# Fitting a nanobody to the helices of a DUF6626 protein

How does a binder hold on to a surface where oily and charged side chains lie side by side? That is the problem posed by our target, a DUF6626 family protein from Rhizobium sp. SG_E_25_P2. The site consists of helices and adjoining loops, with leucines and alanines scattered among acids, amides and arginines. Covering hydrocarbon generally pays, while covering a polar group costs something unless it finds a partner.

Here is the target sequence, possibly one domain of the protein: MNVSEIYQAMRSLGLASSQVQFSTVWLGRSPRYYSQLVATGRQPSVGALLGLANRLGRIAPSLRPNSGHAMLDLKLALDRHCERRELLAVRRHSSHALAPVAGSEGR

And here is the starting nanobody: QVKLQESGGGLVQPGESLTLSCAVSVRNLGGFSSGWYRQAPGKQREMVASIKLLSSTDYLDSVKGRFTVSRDNTKNTVKLQMNSLKPEDTAIYYCNAELNTIYGDYDYWGQGTQVTVSS

A model of the two together, with the target as the first chain:
Amino acid sequence: MNVSEIYQAMRSLGLASSQVQFSTVWLGRSPRYYSQLVATGRQPSVGALLGLANRLGRIAPSLRPNSGHAMLDLKLALDRHCERRELLAVRRHSSHALAPVAGSEGR
Amino acid sequence: QVKLQESGGGLVQPGESLTLSCAVSVRNLGGFSSGWYRQAPGKQREMVASIKLLSSTDYLDSVKGRFTVSRDNTKNTVKLQMNSLKPEDTAIYYCNAELNTIYGDYDYWGQGTQVTVSS
Repeated sequence: MNVSEIYQAMRSLGLASSQVQFSTVWLGRSPRYYSQLVATGRQPSVGALLGLANRLGRIAPSLRPNSGHAMLDLKLALDRHCERRELLAVRRHSSHALAPVAGSEGR
Repeated sequence: QVKLQESGGGLVQPGESLTLSCAVSVRNLGGFSSGWYRQAPGKQREMVASIKLLSSTDYLDSVKGRFTVSRDNTKNTVKLQMNSLKPEDTAIYYCNAELNTIYGDYDYWGQGTQVTVSS
């Protein structure tokens, strides 16, 4: 899942008006967050994507039924993607010092 | 106006494969829920395969494992790979693209392509 696909879906549904608005309002990041991710080929943080999924879930019930369902489909895909990334990050995380240093985050 | 053009239908023997293709005249198909429906004589139209936002898929139980839906957002095409075809798969297959925005709902259909699996 790449961020440009997420942005284009948000644009098509009418939820995102610009890259800046998408970065700030939907992802909760700096105005150039989206464009920098595209330029570097990086994915958004899990925190940014979960924030987006949460915002979609909060708004969906107040919208027209079919639009609300489309937003919840998008939310579900984001939640599943984030869950997979967290599981893979935990499995791939290999601390050189696996000793008692707790809380080491994978990605 | 959005137009959908199906291709790839035809007559085949049981166990053979077909690939259906649907060209969608839009700038970006990624915001659409797309898929394939079919209608056999005397039956209601039924969903066969759907590909939703961010490419999640859903299938009719009787085609799971045999049919695969895919979407190419660069070429704005939706494809249905149909393997291990059975006589009961005989139907007119319709491409569908649906866009459900905060402003309105838009639902587009192709004219259909015949798939016949000889018995």

All the structures and outcomes we discuss come from computation, and nothing has been measured. Numbering runs sequentially along each chain, with no antibody scheme. The nanobody approaches through its three binding loops, CDR1, CDR2 and CDR3. Mutations are always in the binder, and each candidate is built from and compared with the running best, initially our starting design.

## 1. Leu53Tyr and Gly104Tyr

We begin with Leu53 in CDR2, which rests on the target's Ala70 and Leu74, and Gly104 in CDR3, which grazes its Arg64. Probably, putting tyrosine at both leaves the binder binding less tightly.

The nanobody docks differently, with Tyr53 making a backbone hydrogen bond to target Gly28 and lying against Arg29, Ser30 and Pro31, and Tyr104 brushing target Arg42. Perhaps one ring or both cannot fit the original arrangement. We keep neither.

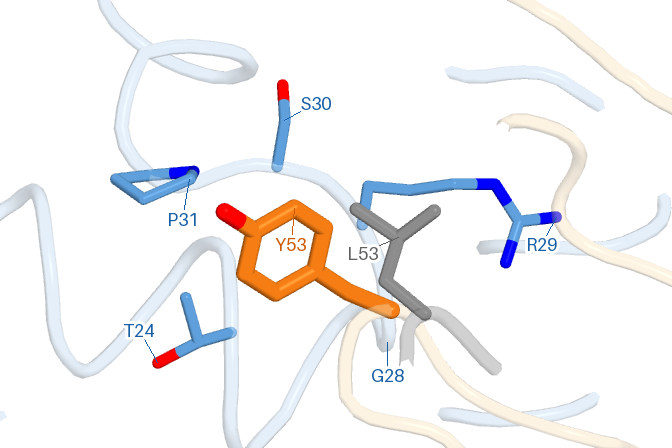
Leu53Tyr near target Gly28 to Pro31, with the old binder overlaid on the new pose; the old side chain is gray, the new one orange and target residues blue. These views use one predicted model apiece and draw its polar contacts as dashes; the text goes by what most predictions agree on, which may be fewer bonds.

## 2. Leu54Phe and Asn100Asp

Leu54 in CDR2 nestles among the target's Met1, Glu5, Ile6, Leu74, Ala77 and Leu78, while Asn100 in CDR3 leans on its Asn66. Once these mutations are made, the binder is predicted to grip far more loosely than the running best does.

No reliable docking emerges. A rigid ring in a snug recess could be responsible, as could the new negative charge, and this pair cannot separate them.

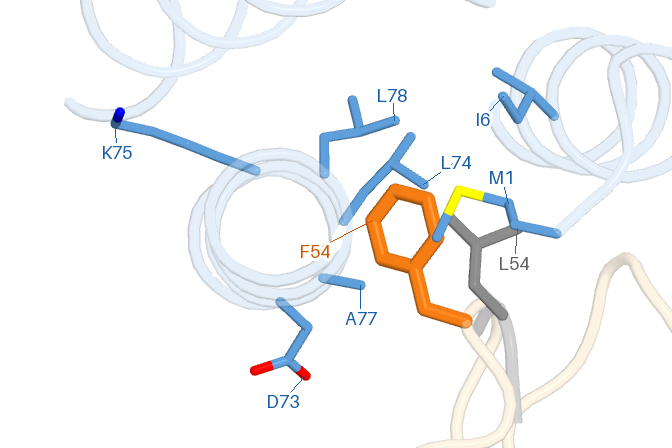
Leu54Phe near target Met1, Ile6, Leu74 and Ala77, with the variant overlaid on the earlier design's pose.

## 3. Leu53Ile and Ser56Thr

Both mutations lie in CDR2, where Leu53 covers target Ala70 and Leu74 and Ser56 has no lasting contact. Relative to the running best, the pair makes the nanobody a better binder in the prediction, and we carry both forward.

Ile53 keeps the old partners and adds target Leu13, while Thr56 skims Leu76, Ala77 and Arg80. The binder's Lys52 gains a salt bridge to target Asp73, although its Leu54 lets go of Ile6 and Leu78. Branching closer to the backbone may reseat the loop, but neither mutation can claim the credit alone.

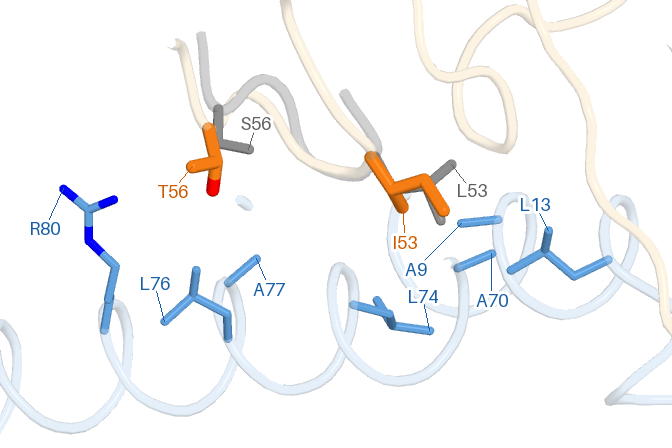
Leu53Ile and Ser56Thr with target Leu13, Ala70, Leu74, Leu76, Ala77 and Arg80.

## 4. Gly30Ala

Now to CDR1, where Gly30 only just reaches target Ala9. The thing to know about Gly30Ala is that it strengthens the modelled interaction, so it joins the running best.

Ala30 sits against target Gln8 and Ala9, and its backbone hydrogen-bonds to Ser12. The added methyl group probably fills a gap beside the helix, and replacing flexible glycine may also steady the loop.

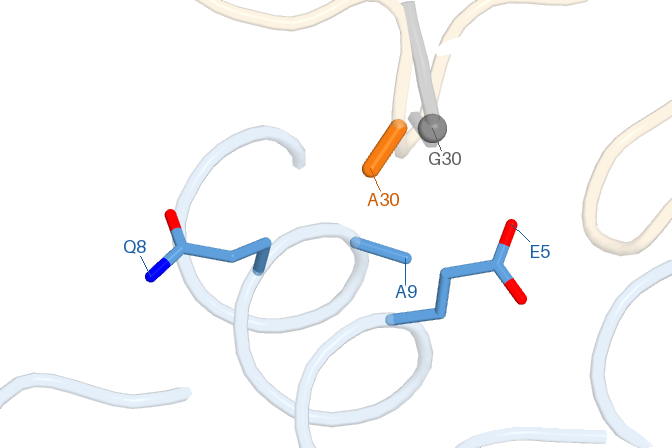
Gly30Ala beside target Glu5, Gln8 and Ala9.

## 5. Ala30Val and Leu99Gln

Ala30 has that hold on target Gln8, Ala9 and Ser12, and Leu99 in CDR3 also rests on Ser12. If these mutations were made, binding would probably be compromised.

Val30 extends to target Glu5 but loses the backbone bond to Ser12. Gln99 hydrogen-bonds to that serine's side chain and backbone. New hydrogen bonds need not be a net gain, since polar groups give up water to make them. Either mutation could be the cost, and both are dropped.

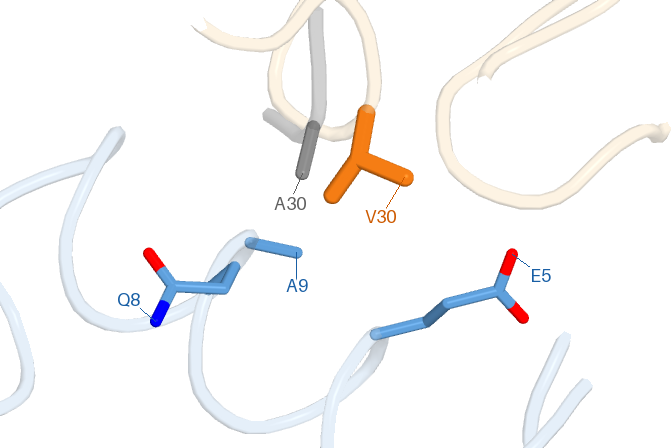
Ala30Val beside target Glu5, Gln8 and Ala9.

## 6. Asn100Glu

Here a single mutation changes Asn100, the CDR3 neighbor of target Asn66. Probably, Asn100Glu leaves the binder binding far less tightly.

The model finds no convincing complex, just as with the candidate carrying aspartate here. A reasonable inference is that this spot cannot accommodate a negative charge, perhaps because a carboxylate would lose water without gaining a partner. Asparagine stays.

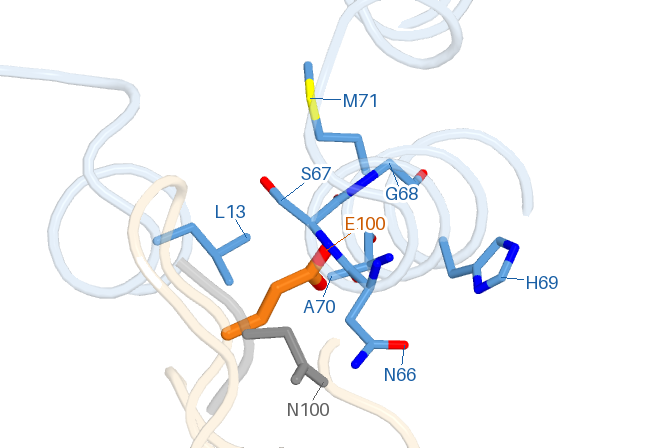
Asn100Glu near target Asn66, Ser67 and Ala70, with the variant overlaid on the earlier design's pose.

## 7. Ala30Tyr and Gly104Ala

Ala30 touches target Gln8 and Ala9 and bonds to Ser12, while Gly104 by now has a backbone hydrogen bond to target Arg64. Once both mutations are made, the binder is expected to grip more tightly than the running best does. We adopt the pair.

Tyr30 reaches Glu5 while keeping alanine's contacts, including the Ser12 bond, and Ala104 preserves the bond to Arg64. The ring may cover more of the helix and the alanine may stiffen CDR3, though their shares are unresolved.

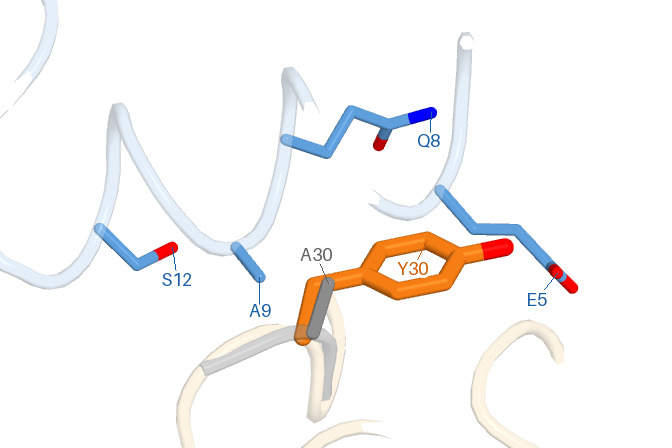
Ala30Tyr with target Glu5, Gln8, Ala9 and Ser12.

## 8. Leu54Pro

Back in CDR2, Leu54 now lies among target Met1, Glu5, Leu74 and Ala77. Relative to the running best, Leu54Pro makes the nanobody a far poorer binder in the prediction.

It adopts another pose, with Pro54 making no sustained contact. Proline lacks leucine's reach and constrains the backbone, so it plausibly both empties the recess and distorts the loop. We keep leucine.

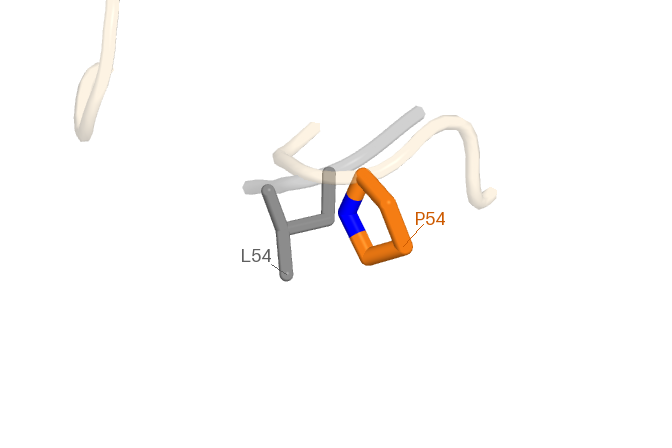
Leu54Pro, with the old binder overlaid on the new pose and no target residue near enough to draw.

## 9. Asp58Asn and Asn100Tyr

Asp58 in CDR2 has no regular partner on the target, and Asn100 lies against target Asn66. The thing to know about this pair is that it leaves the predicted interaction about where it was.

Asn58 remains out of contact, Tyr100 still lies against Asn66, and the binder's Ile102 picks up target Leu63. Position 100 evidently has room for a large neutral group, but the running best is unchanged.

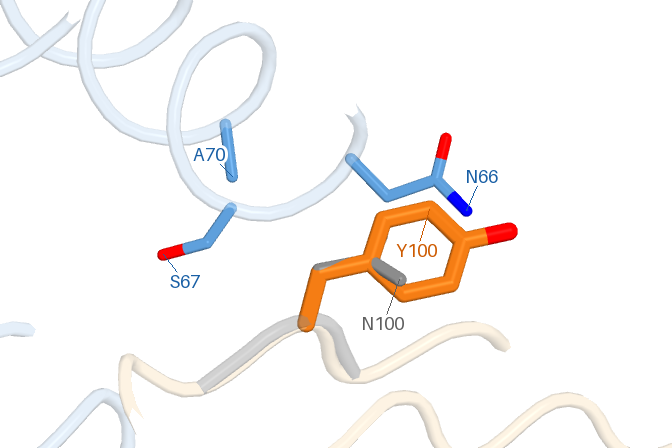
Asn100Tyr with target Asn66, Ser67 and Ala70.

## 10. Gly31Glu and Leu54Phe

Gly31 in CDR1 sits lightly against target Ala9, Ser12 and Leu13, and Leu54 occupies its recess by Met1 and Leu74. If these mutations were made, binding would probably be severely compromised.

There is no dependable pose to inspect. Glutamate brings bulk and charge where there may be room for neither. Phenylalanine again accompanies a large loss, but never appears alone, so it remains only a suspect.

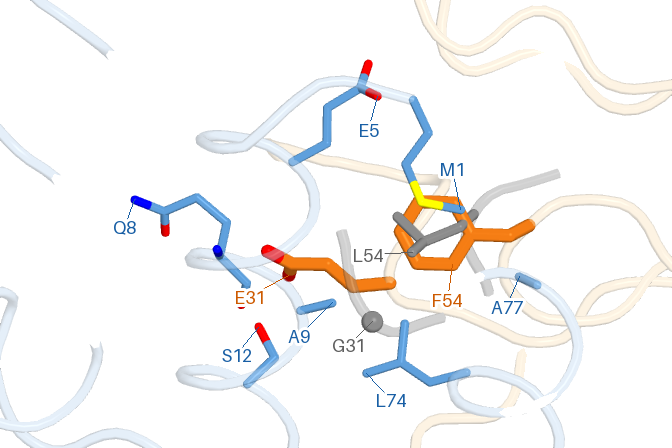
Leu54Phe and Gly31Glu with target Met1, Glu5, Ala9, Ser12, Leu74 and Ala77.

## 11. Tyr30Gly and Ile53Leu

These mutations restore starting residues. Tyr30 covers target Glu5, Gln8 and Ala9 and bonds to Ser12, and Ile53 spans target Leu13, Ala70 and Leu74. Probably, the double reversal leaves the binder binding much less tightly.

The pose slips, neither position keeps a lasting contact, and the binder's Leu54 loses target Met1. This suggests that Tyr30, Ile53 or both help seat the nanobody, and we retain them.

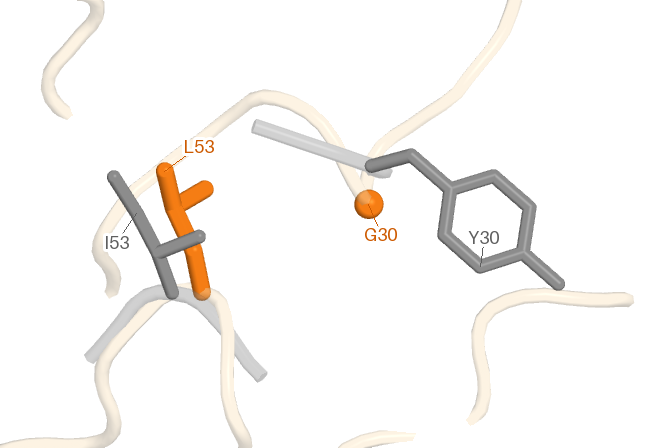
Ile53Leu and Tyr30Gly, with the old binder overlaid on the new pose and no target residue near enough to draw.

## 12. Tyr30Asp and Lys52Val

Tyr30 lies along the helix bearing target Glu5, and Lys52 in CDR2 pairs with target Asp73. Once these mutations are made, the binder is predicted to grip far more loosely than the running best does.

It docks in another way, with Asp30 out of contact and Val52 against target Gly28. Charge offers an explanation for either mutation: aspartate could repel Glu5, and valine cannot form the salt bridge.

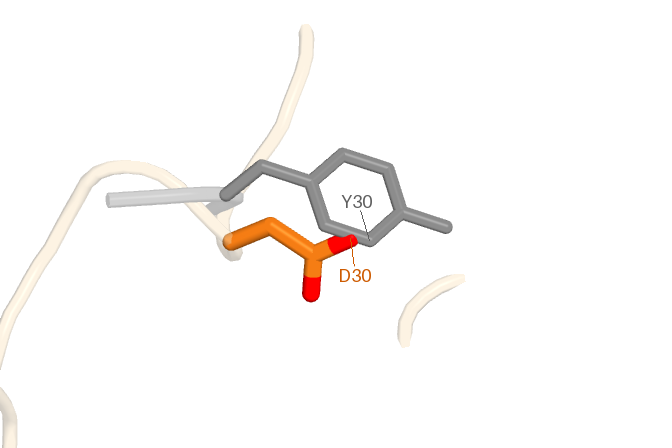
Tyr30Asp, with the old binder overlaid on the new pose and no target residue near enough to draw.

## 13. Tyr30Leu and Asn100Met

This candidate puts nonpolar chains in place of Tyr30, on target Glu5, Gln8 and Ala9, and Asn100, on target Asn66. Relative to the running best, it is computed to be a poorer binder.

Both new residues keep the old partners, including position 30's bond to Ser12, although the binder's Leu54 loses target Glu5. The contacts explain little here; possibly leucine covers the helix less well than a flat ring. We pass over both.

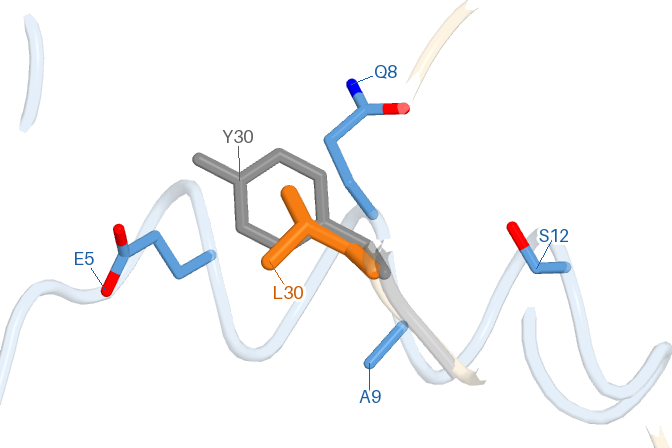
Tyr30Leu with target Glu5, Gln8, Ala9 and Ser12.

## 14. Leu54Val and Tyr103His

Leu54 touches target Met1, Glu5, Leu74 and Ala77, whereas Tyr103 in CDR3 merely brushes target Arg64. The thing to know about these mutations is that together they weaken the modelled interaction.

Val54 keeps its hydrophobic partners but loses Glu5, and His103 makes a backbone hydrogen bond to Arg64. The shorter valine may underfill the recess, though histidine could contribute too. Neither is kept.

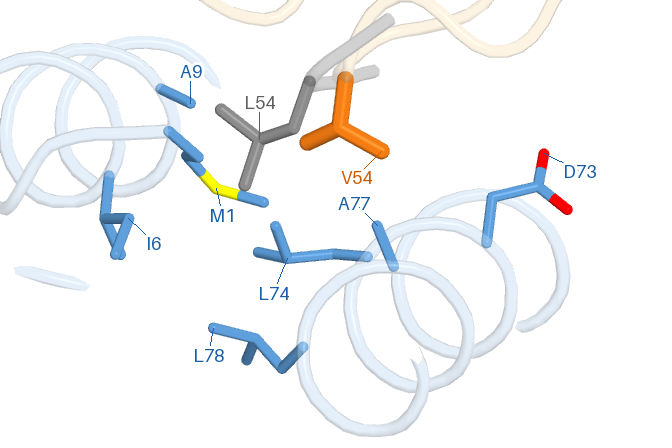
Leu54Val with target Met1, Ile6, Leu74, Ala77 and Leu78.

## 15. Tyr30Trp and Leu99Tyr

Both positions meet target Ser12, Tyr30 through its backbone and Leu99 by resting against it. Tyr30 also covers Glu5, Gln8 and Ala9. If both were enlarged in this way, binding would probably be badly compromised.

Trp30 keeps Glu5 and hydrogen-bonds to Gln8, but gives up Ala9 and the Ser12 bond. Tyr99 touches Ser12 and bonds to its backbone, while the binder's Ile53 loses target Ala70. The larger rings may crowd this helix and lever the loops out of place.

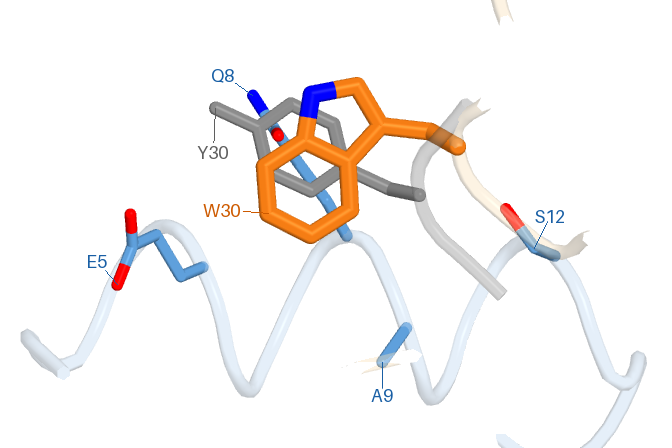
Tyr30Trp with target Glu5, Gln8, Ala9 and Ser12.

## 16. Lys52His and Thr101Asp

Lys52 supplies the salt bridge to target Asp73. Thr101 in CDR3 touches target Leu13 and hydrogen-bonds through its backbone to Arg64 and Ser67. Probably, this pair of mutations leaves the binder binding far less tightly.

The nanobody relocates, with His52 against target Arg29 and bonded to its backbone, and Asp101 grazing target Ser30 and Gln36. Histidine, shorter and mostly neutral, is a poor stand-in for lysine, and aspartate would put charge against Leu13. Either might undo the original pose.

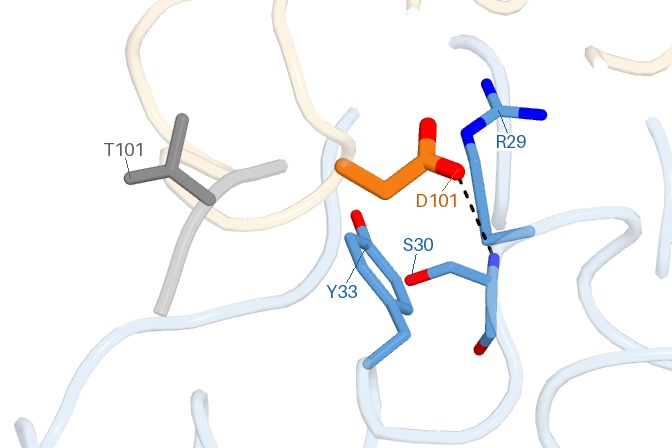
Thr101Asp near target Arg29, Ser30 and Tyr33, with the old binder overlaid on the new pose.

## 17. Asn100Tyr

We revisit Asn100, beside target Asn66, this time leaving Asp58 alone. Once Asn100Tyr is made, the binder is expected to grip about as tightly as the running best does.

Again Tyr100 rests on Asn66 and the binder's Ile102 gains target Leu63. So Asp58Asn was apparently masking no benefit in candidate 9. Asparagine stays.

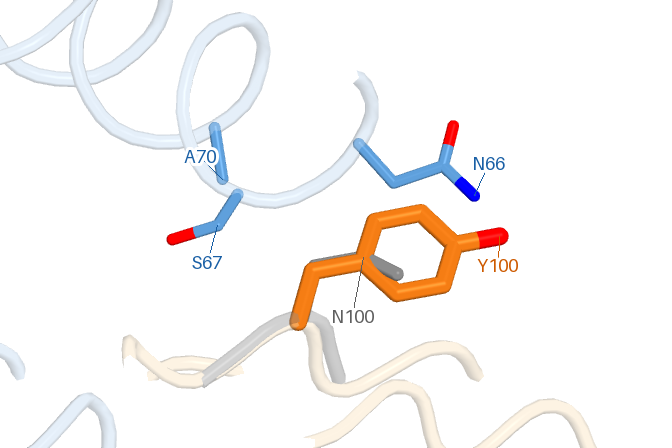
Asn100Tyr beside target Asn66, Ser67 and Ala70.

## 18. Asn28Thr and Leu54His

Asn28 in CDR1 has only glancing contact with target Gln8 and Ser12, while Leu54 sits among target Met1, Glu5, Leu74 and Ala77. Relative to the running best, the pair makes a far poorer binder in the prediction.

No trustworthy pose appears. A polar ring in a largely oily recess seems the likelier cause, although threonine is not tested separately.

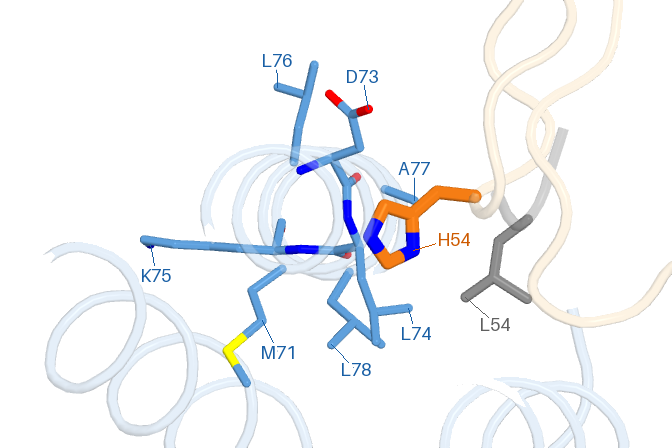
Leu54His near target Asp73, Leu74, Ala77 and Leu78, with the variant overlaid on the earlier design's pose.

## 19. Asn28Leu

This mutation swaps the amide of Asn28, lightly touching target Gln8 and Ser12, for hydrocarbon. The thing to know about Asn28Leu is that it weakens the predicted interaction.

Leu28 settles against Gln8, yet the closer contact does not pay. The contacts leave this unexplained, though asparagine may better suit the polar surroundings or the loop's shape. We keep it.

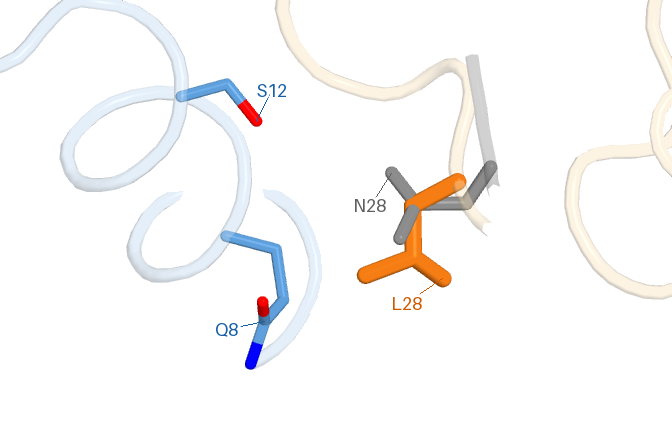
Asn28Leu with target Gln8 and Ser12.

## What this target wants

The overall best is candidate 7, which differs from the start by Gly30Tyr, Leu53Ile, Ser56Thr and Gly104Ala. Its interface is confidently modelled, and its predicted binding is far better than the starting design's.

Its sequence is: QVKLQESGGGLVQPGESLTLSCAVSVRNLYGFSSGWYRQAPGKQREMVASIKILSTTDYLDSVKGRFTVSRDNTKNTVKLQMNSLKPEDTAIYYCNAELNTIYADYDYWGQGTQVTVSS

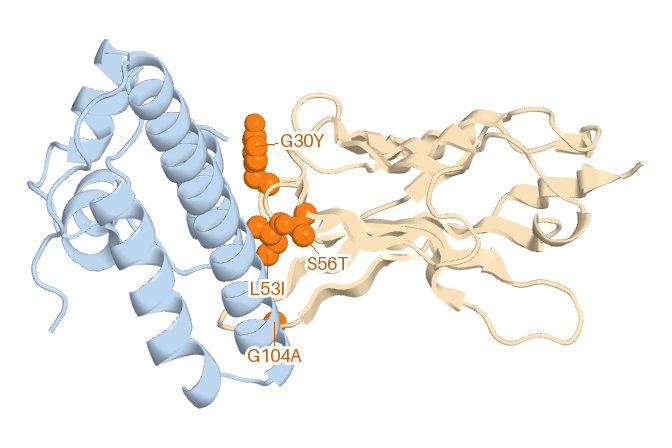
The final complex, with the target pale blue, the binder pale orange and side chains that differ from the start as orange spheres.

In CDR2, the predictions favor carefully sized aliphatic side chains: Ile53 across target Leu13, Ala70 and Leu74, and Leu54 in the recess by Met1, Leu74 and Ala77. Beside them, they favor a positive Lys52 facing target Asp73.

In CDR1, they favor a side chain at position 30 that covers target Gln8 and Ala9 while preserving the backbone bond to Ser12. Alanine manages this, and tyrosine, together with Ala104, does best. Asn28 and Gly31 are best left as they are.

In CDR3, much of the modelled hold comes from the backbone. The binder's Thr101 bonds to target Arg64 and Ser67, Ile102 to Leu13 and Arg64, and Ala104 to Arg64. Leu99 covers target Ser12, and Ile102 covers Gly14 and Leu15. The binder's Asp105, never varied, forms a salt bridge with Arg64 and a hydrogen bond with Asn66. Position 100 accepts neutral asparagine or tyrosine.

The predictions argue most directly against glutamate at binder position 100, proline at 54 and leucine at 28. With less certainty, because the mutations came in pairs, they discourage acids at 30, 31 and 101, aspartate at 100, rings at 53 and 54, valine at 54, oversized groups around target Ser12, and losing Lys52. Above all, they favor side chains that fit while leaving the existing backbone hydrogen bonds and salt bridges intact.